# Editing a minibinder against a YhcH/YjgK/YiaL family protein

The target was a YhcH/YjgK/YiaL family protein from Chlorobiales.

Target sequence: MILDKVQHADRYFAVHPRFKAAFEFIAKPDVKMLAAGTYQIQDDDLFVIIAEDRAHEHHARLEAHKKYIDIQLTIDGAFDIGWKSLATCQTLERPDDAENDVMLYADAPECQLSLSPGTFAVFFPDDAHAPNAPNTFVKKAIVKVAL

Starting binder: GLSEEQRRELRKQLKPIRYRAYYVVRFGLDEEMYDEFQRYLREFAENPNLGTFEPLERAMEEFVERLRSYGSFSYDEVAQLFRQAAEEIRRLLQ

A model of the two together, with the target as the first chain:
């Protein structure tokens, strides 16, 4: 797992061949003007989901992905993401769904990551993560980078 | 049948639908509705035509109504995304 500010993204360009393109897209000043939706950068190999979420009382479960790396950036507002090493998760609630590339665990997170505007987190397949509802509002980018 | 390009475009249109459908299980809200919705998605994806799309589209409308009951601002966003995807899917199937 990586947690950093988007202005430091170049530190991570060597981590994956598509990271430079991913970070260049979400670091553009006009990303905050994008409407909610899905944007293809390199077809199924690299795409971005722009999402706007509101507060509610329900807690997110830990989720993991086998086919994609997640890069999650807060554009506006803030939210917390729970984290746990997937190797330490013990309670699988929903098995891998190849069509949706997601599995769910009932385990409690080991820590909570605070994502303020311009803060990003990278979750590899071994990083279970729980994207919680914001206290008020969040606009975020979720980049999917094919392995 | 559909061409490879048309199948690729259908997969593109299904992405936002799959992502937003996931909200209900991410937050532990409605496992049964999610499972039923995934069945309609699978049936359409396996045999894409207007006959398999019509039940999926109806389920998409019901899904948005259930999200509205949770009070999430994202339900308007989901409704717009679902409508846009449905319009494009119908165009591709004609």
């Amino acid at each position: 797992m990586i947690l950093d500010k988007v202005q430091h993204a170049d530190r991570y360009f060597a981590v994956h061949p598509r990271f430079k393109a991913a970070f260049e897209f979400i670091a553009k000043p006009d990303v905050k003007m994008l409407a909610a939706g899905t944007y293809q950068i390199q077809d199924d190999d690299l795409f971005v989901i722009i999402a706007e979420d509101r507060a509610h009382e329900h807690h997110a479960r830990l989720e993991a992905h086998k086919k994609y790396i997640d890069i999650q950036l807060t554009i506006d507002g803030a939210f917390d993401i729970g984290w746990k090493s997937l190797a330490t998760c013990q309670t699988l609630e929903r098995p891998d769904d190849a069509e949706n590339d997601v599995m769910l665990y009932a385990d409690a997170p080991e820590c909570q990551l605070s994502l303020s505007p311009g803060t990003f987190a990278v979750f590899f397949p071994d990083d279970a993560h729980a994207p919680n509802a914001p206290n008020t509002f969040v606009k975020k980018a979720i980049v999917k980078v094919a392995l | 049948g559909l061409s490879e390009e048309q199948r690729r475009e259908l997969r593109k249109q299904l992405k936002p639908i799959r992502y937003r459908a996931y909200y209900v299980v991410r937050f532990g809200l409605d496992e049964e509705m999610y499972d039923e919705f995934q069945r309609y998605l699978r049936e359409f994806a396996e045999n894409p035509n207007l006959g398999t799309f019509e039940p999926l589209e109806r389920a998409m409308e019901e899904f948005v109504e259930r999200l509205r009951s949770y009070g999430s601002f994202s339900y308007d966003e989901v409704a717009q995304l679902f409508r846009q995807a449905a319009e494009e899917i119908r165009r591709l199937l004609q």

All structures and binding effects described here were computed, and none was measured.

## 1. E31W

E31W was predicted to destabilize the complex severely and was discarded. On binder helix 2, E31 had formed salt bridges with target R61 and R94. Tryptophan lay against target E93, R94 and L104 instead, and binder V25 lost its backbone hydrogen bond to R61. Bulk apparently could not replace an acid between two arginines.

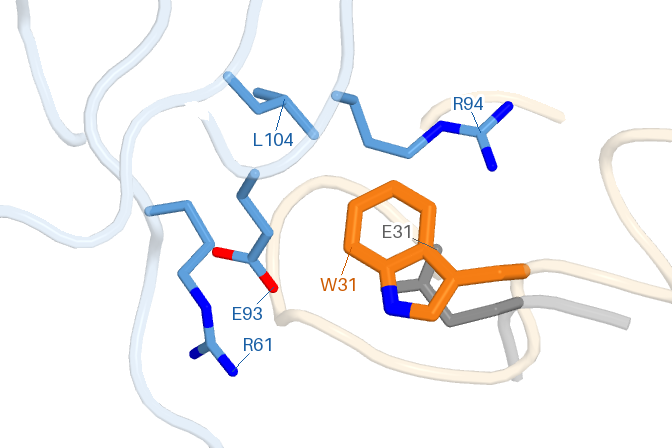
E31W beside target R61, E93, R94 and L104, with the old side chain gray, the new one orange and target residues blue. In every panel, a dashed line is a polar contact in that particular model; the text follows the consensus of the predictions, so the two can differ.

## 2. V25I+F73I

V25I+F73I left predicted affinity about level, so the starting sequence remained the working design. On helix 1, I25 preserved valine's contacts with target R61, R94 and L104, while loop residue I73 newly reached target R54. Neither this nor added salt bridges elsewhere brought a net benefit.

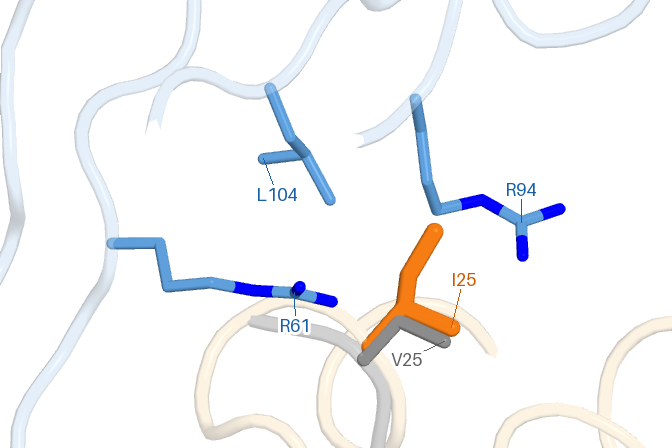
V25I with target R61, R94 and L104.

## 3. R20Q

R20Q made a poorer predicted binder and was dropped. On helix 1, R20 had only grazed target A51, and glutamine found no lasting partner. Target E99 exchanged its salt bridge with binder R42 for one with R18, but the contacts did not clearly explain the decline.

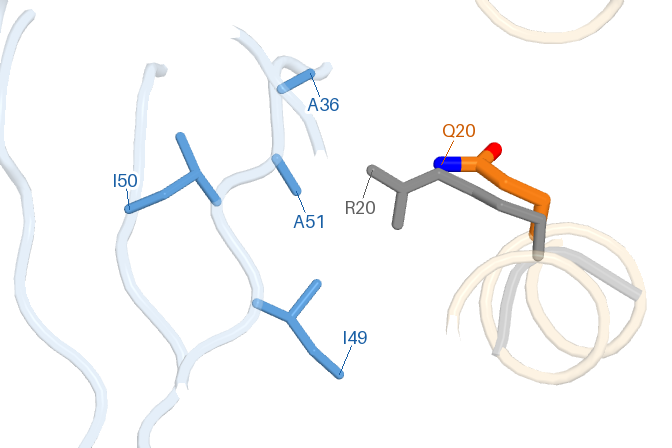
R20Q near target A36, I49, I50 and A51.

## 4. R18Q

With R18Q, the modelled interface deteriorated. Glutamine at this helix 1 position hydrogen-bonded to target N100 and the E99 backbone, where arginine had made little contact. However, binder Y23 switched its hydrogen bond from target D53 to H56, and binder R26 lost contact with target A60. The new bonds may not have offset the rearrangement or the lost charge, and R18 stayed.

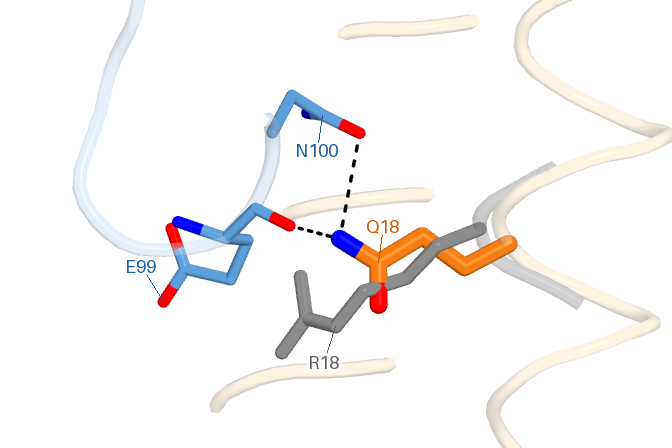
R18Q beside target E99 and N100.

## 5. Y22R

Predicted affinity was higher with Y22R, and this mutant became the working design. The helix 1 tyrosine had rested against target E63, V102 and L104. Arginine kept the V102 contact, formed a salt bridge with E63 and hydrogen-bonded to the target's N100 backbone. A flexible polar side chain seemed to suit this site better than a ring, despite the nearby positive charge of target K144.

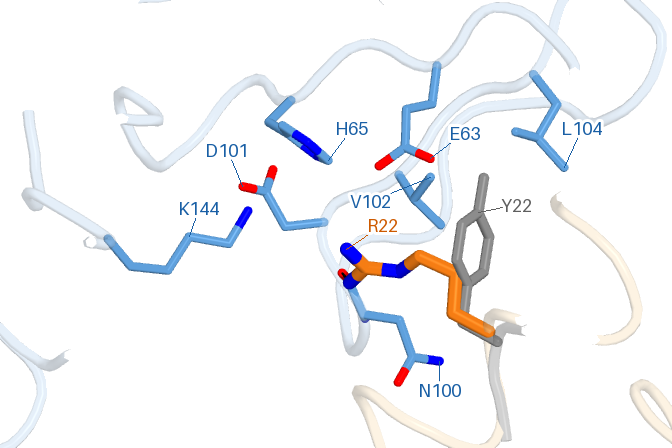
Y22R among target E63, N100, V102, L104 and K144.

## 6. E31M

The E31M mutant was less likely to bind, by the model, and was set aside. Methionine merely brushed target E93 and R94, giving up the salt bridges to R61 and R94. As with tryptophan, the backbone bond from binder V25 to target R61 vanished, suggesting that glutamate also held that arginine in position.

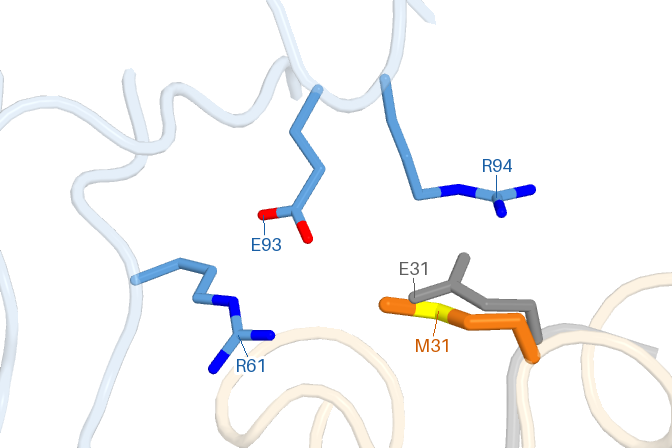
E31M with target R61, E93 and R94.

## 7. K12R+R20D

K12R+R20D lowered predicted affinity, and neither helix 1 edit was kept. R12 retained lysine's contact with target Q40 and added a salt bridge to D43. Binder R20, which paired with target D53 in the working design, became an aspartate with no stable partner. Losing that pair was a possible cause, but the edits' effects could not be separated.

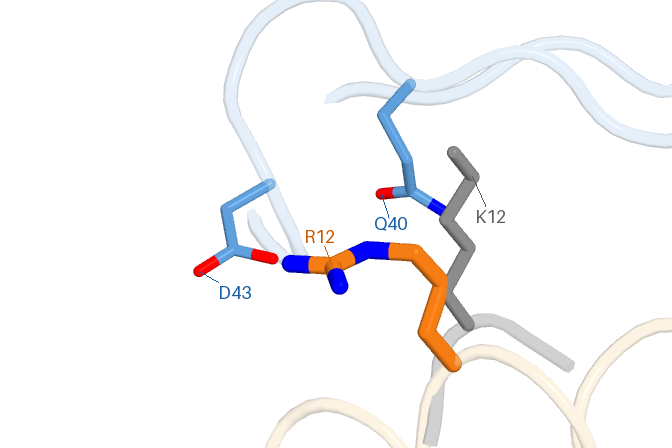
K12R beside target Q40 and D43.

## 8. R20E

R20E made little difference to predicted affinity and was not adopted. The salt bridge to target D53 disappeared, while binder Y23 gained a hydrogen bond to target H56. That bridge therefore looked dispensable, so its loss alone was unlikely to explain the previous mutant.

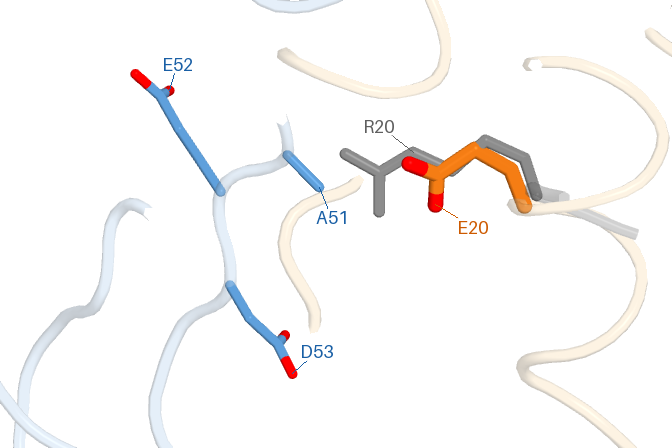
R20E near target A51, E52 and D53.

## 9. K12A+P16T

The modelled interface improved with K12A+P16T, and both edits joined Y22R in the working design. Where lysine had leaned on target Q40, alanine touched both T38 and Q40 and made a backbone hydrogen bond to Q40. Proline had scarcely reached T38, whereas threonine formed hydrogen bonds with it involving side chains and backbones. Binder R8 also gained bonds to Q40.

A smaller residue at 12 may have let helix 1 settle closer, and threonine offered hydrogen bond donors that proline lacks. Neither edit was tested alone, so the credit belonged to the pair.

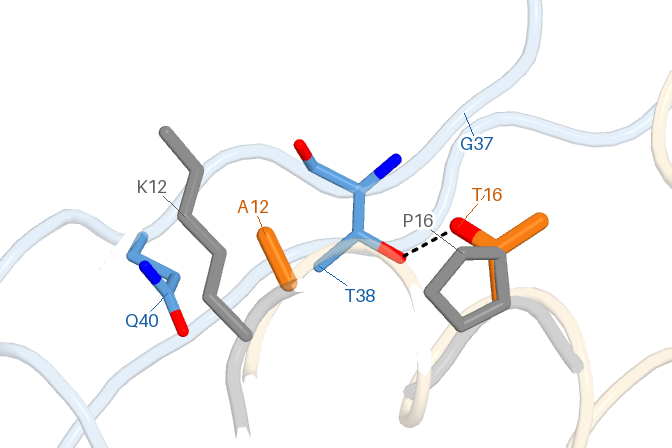
K12A+P16T with target G37, T38 and Q40.

## 10. V25E

V25E produced a far poorer predicted binder and was rejected. Glutamate still touched target R94 and L104 and even formed a salt bridge with R94, but the backbone hydrogen bond to target R61 was lost. Since isoleucine had preserved valine's contacts, the site probably favored a branched hydrophobic residue over a charge that is costly to bury.

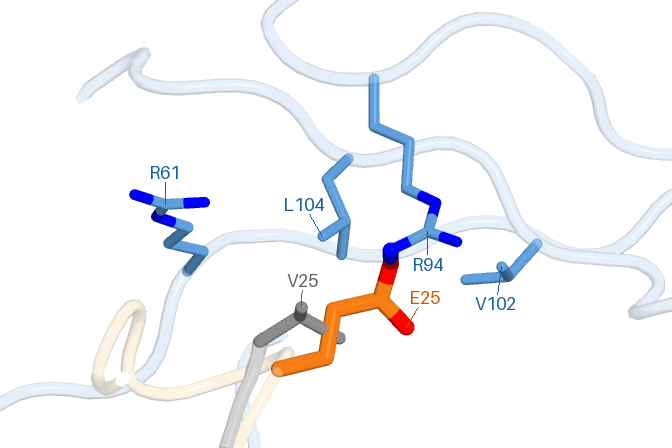
V25E among target R61, R94, V102 and L104.

## 11. R11D

Predicted affinity held roughly steady with R11D, which was not carried forward. This helix 1 edit replaced a salt bridge to target D44 with two neighboring negative charges, and binder R8 and A12 lost some contacts with target Q40. The contacts did not explain this tolerance.

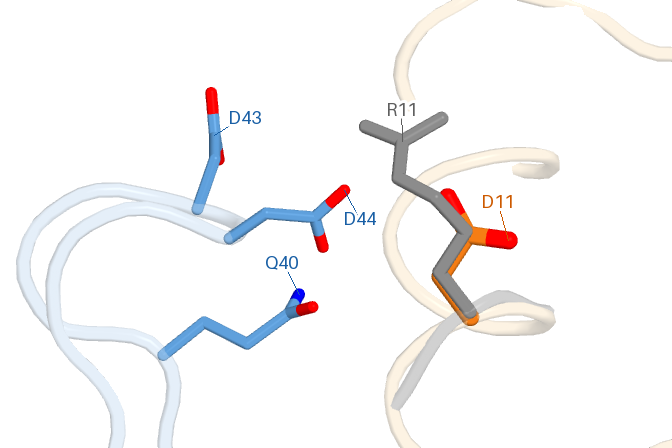
R11D near target Q40, D43 and D44.

## 12. Q38S+S74H

Q38S+S74H was about as likely to bind as the working design, by the model, and did not replace it. On helix 2, serine maintained glutamine's hydrogen bond to target N100. In the loop, histidine settled against target R54, which S74 had only skimmed. Binder R42 lost its salt bridge to target E99, so gains and losses may have cancelled.

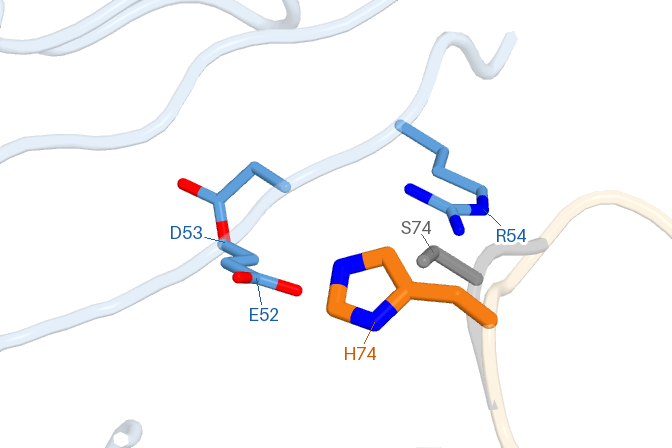
S74H beside target E52, D53 and R54.

## 13. S74H+E77D

S74H+E77D was predicted neither to stabilize nor to destabilize the complex, and was left behind. Histidine again met target R54. On helix 4, E77 had touched target E52 and formed a salt bridge with R54; the shorter aspartate lost both interactions and sat near E52's negative charge. Either that bridge mattered little or histidine compensated.

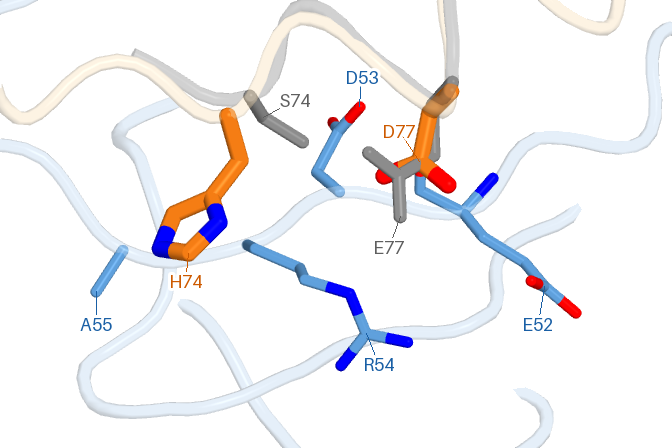
S74H+E77D with target E52, D53, R54 and A55.

## 14. R22Q

R22Q gave a comparable predicted binder, and R22 stayed. Glutamine kept the hydrogen bond to the target's N100 backbone but lost the E63 salt bridge and V102 contact, along with the repulsion from K144. The earlier gain over tyrosine may thus have owed more to that hydrogen bond, or to removing the ring, than to charge.

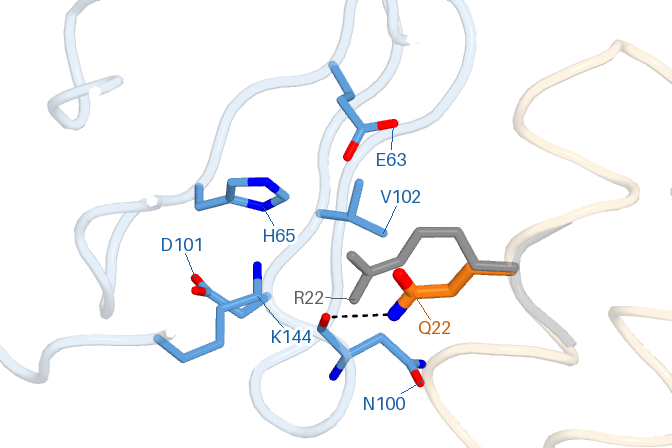
R22Q among target E63, N100, V102 and K144.

## 15. K15I+F27Y

With K15I+F27Y, predicted affinity was essentially unchanged, and neither helix 1 edit was retained. Isoleucine gave up lysine's polar bonds to target Q40 and D44 but lay against T38, F47 and I49. Tyrosine preserved phenylalanine's contacts with target H56, H58, H59 and A60, trading the N132 contact for a hydrogen bond to the P131 backbone. These exchanges appeared to balance.

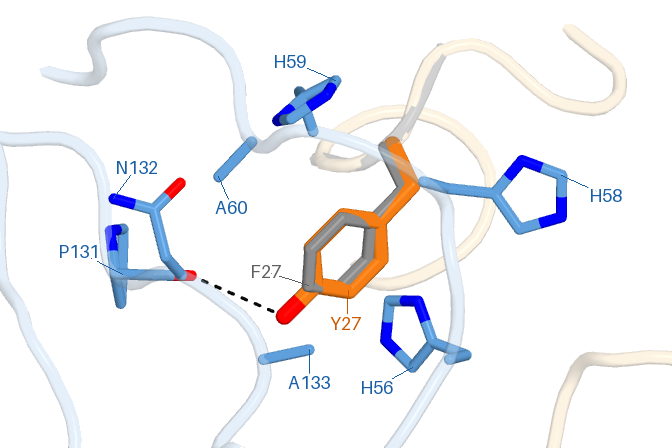
F27Y beside target H56, H58, H59, A60, P131 and N132.

## 16. L29S+S74Y

The modelled interface deteriorated sharply with L29S+S74Y, and both loop edits were discarded. Serine lost leucine's contact with target H58, while tyrosine, replacing a serine that hardly met target R54, hydrogen-bonded to D53 and H56. The binder shifted on the target, and its R8 lost hold of target Q40. A missing hydrophobic anchor, an intruding ring or both could have been responsible.

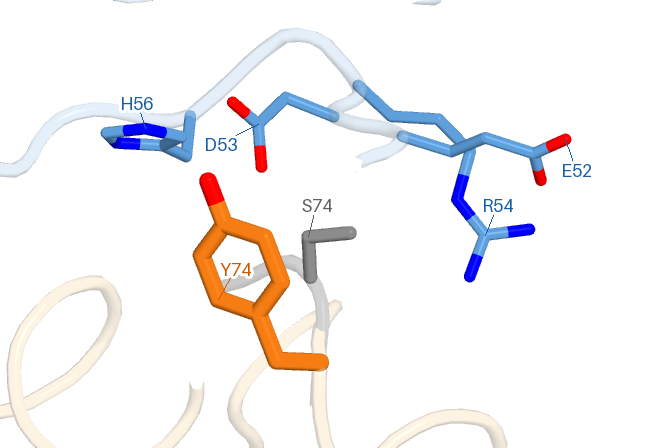
S74Y near target E52, D53, R54 and H56.

## 17. R8L+K15L

R8L+K15L was predicted to destabilize the complex and was not kept. On helix 1, R8 and K15 had both hydrogen-bonded to target Q40 and formed salt bridges with D43 and D44, respectively. L8 made only glancing contact, and L15 retained just the packing against target T38 and F47. This acidic patch seemed to need some polar partners, although neither edit was isolated.

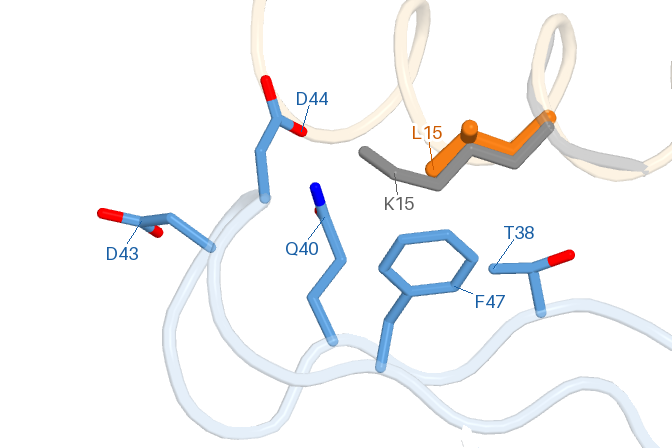
K15L with target T38, Q40, D43, D44 and F47.

## What this target wants from a binder

The best design was mutant 9, carrying K12A+P16T+Y22R, a far better predicted binder than the starting sequence.

Final binder: GLSEEQRRELRAQLKTIRYRARYVVRFGLDEEMYDEFQRYLREFAENPNLGTFEPLERAMEEFVERLRSYGSFSYDEVAQLFRQAAEEIRRLLQ

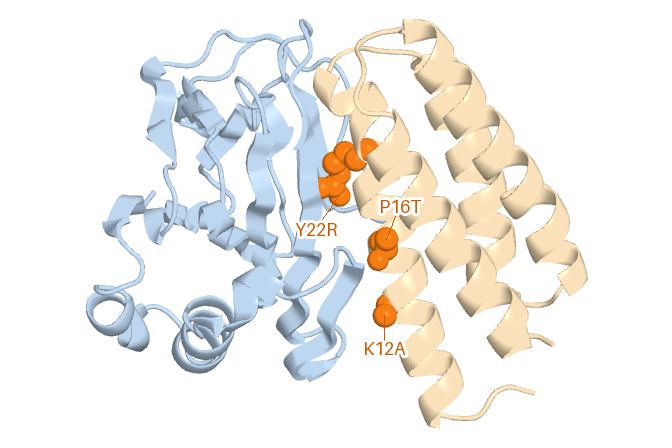
The final complex, with the target pale blue, the binder pale orange and side chains changed from the start as orange spheres.

Binder helix 1 carried most of the modelled interface. The predictions favored small A12 together with hydrogen-bonding T16 against target T38 and Q40, flanked by R8 and K15 facing target D43 and D44. At binder position 22, they favored arginine or glutamine reaching the target's N100 backbone. Farther along, they supported a branched hydrophobic residue at 25 and accepted either phenylalanine or tyrosine at 27, against the target's histidine-rich loop. Binder Y19, Y23 and R26 also made contact but were never varied. On helix 2, glutamate was preferred at 31, between target R61 and R94.

The predictions argued against hydrophobic replacements at binder position 31, glutamate at 25, glutamine at 18 or 20, and the pairs K12R+R20D, R8L+K15L and L29S+S74Y. Salt bridges alone were an unreliable guide: those from binder positions 11, 20 and 22 could each be lost at little predicted cost, while a new one at 25 accompanied a large predicted loss.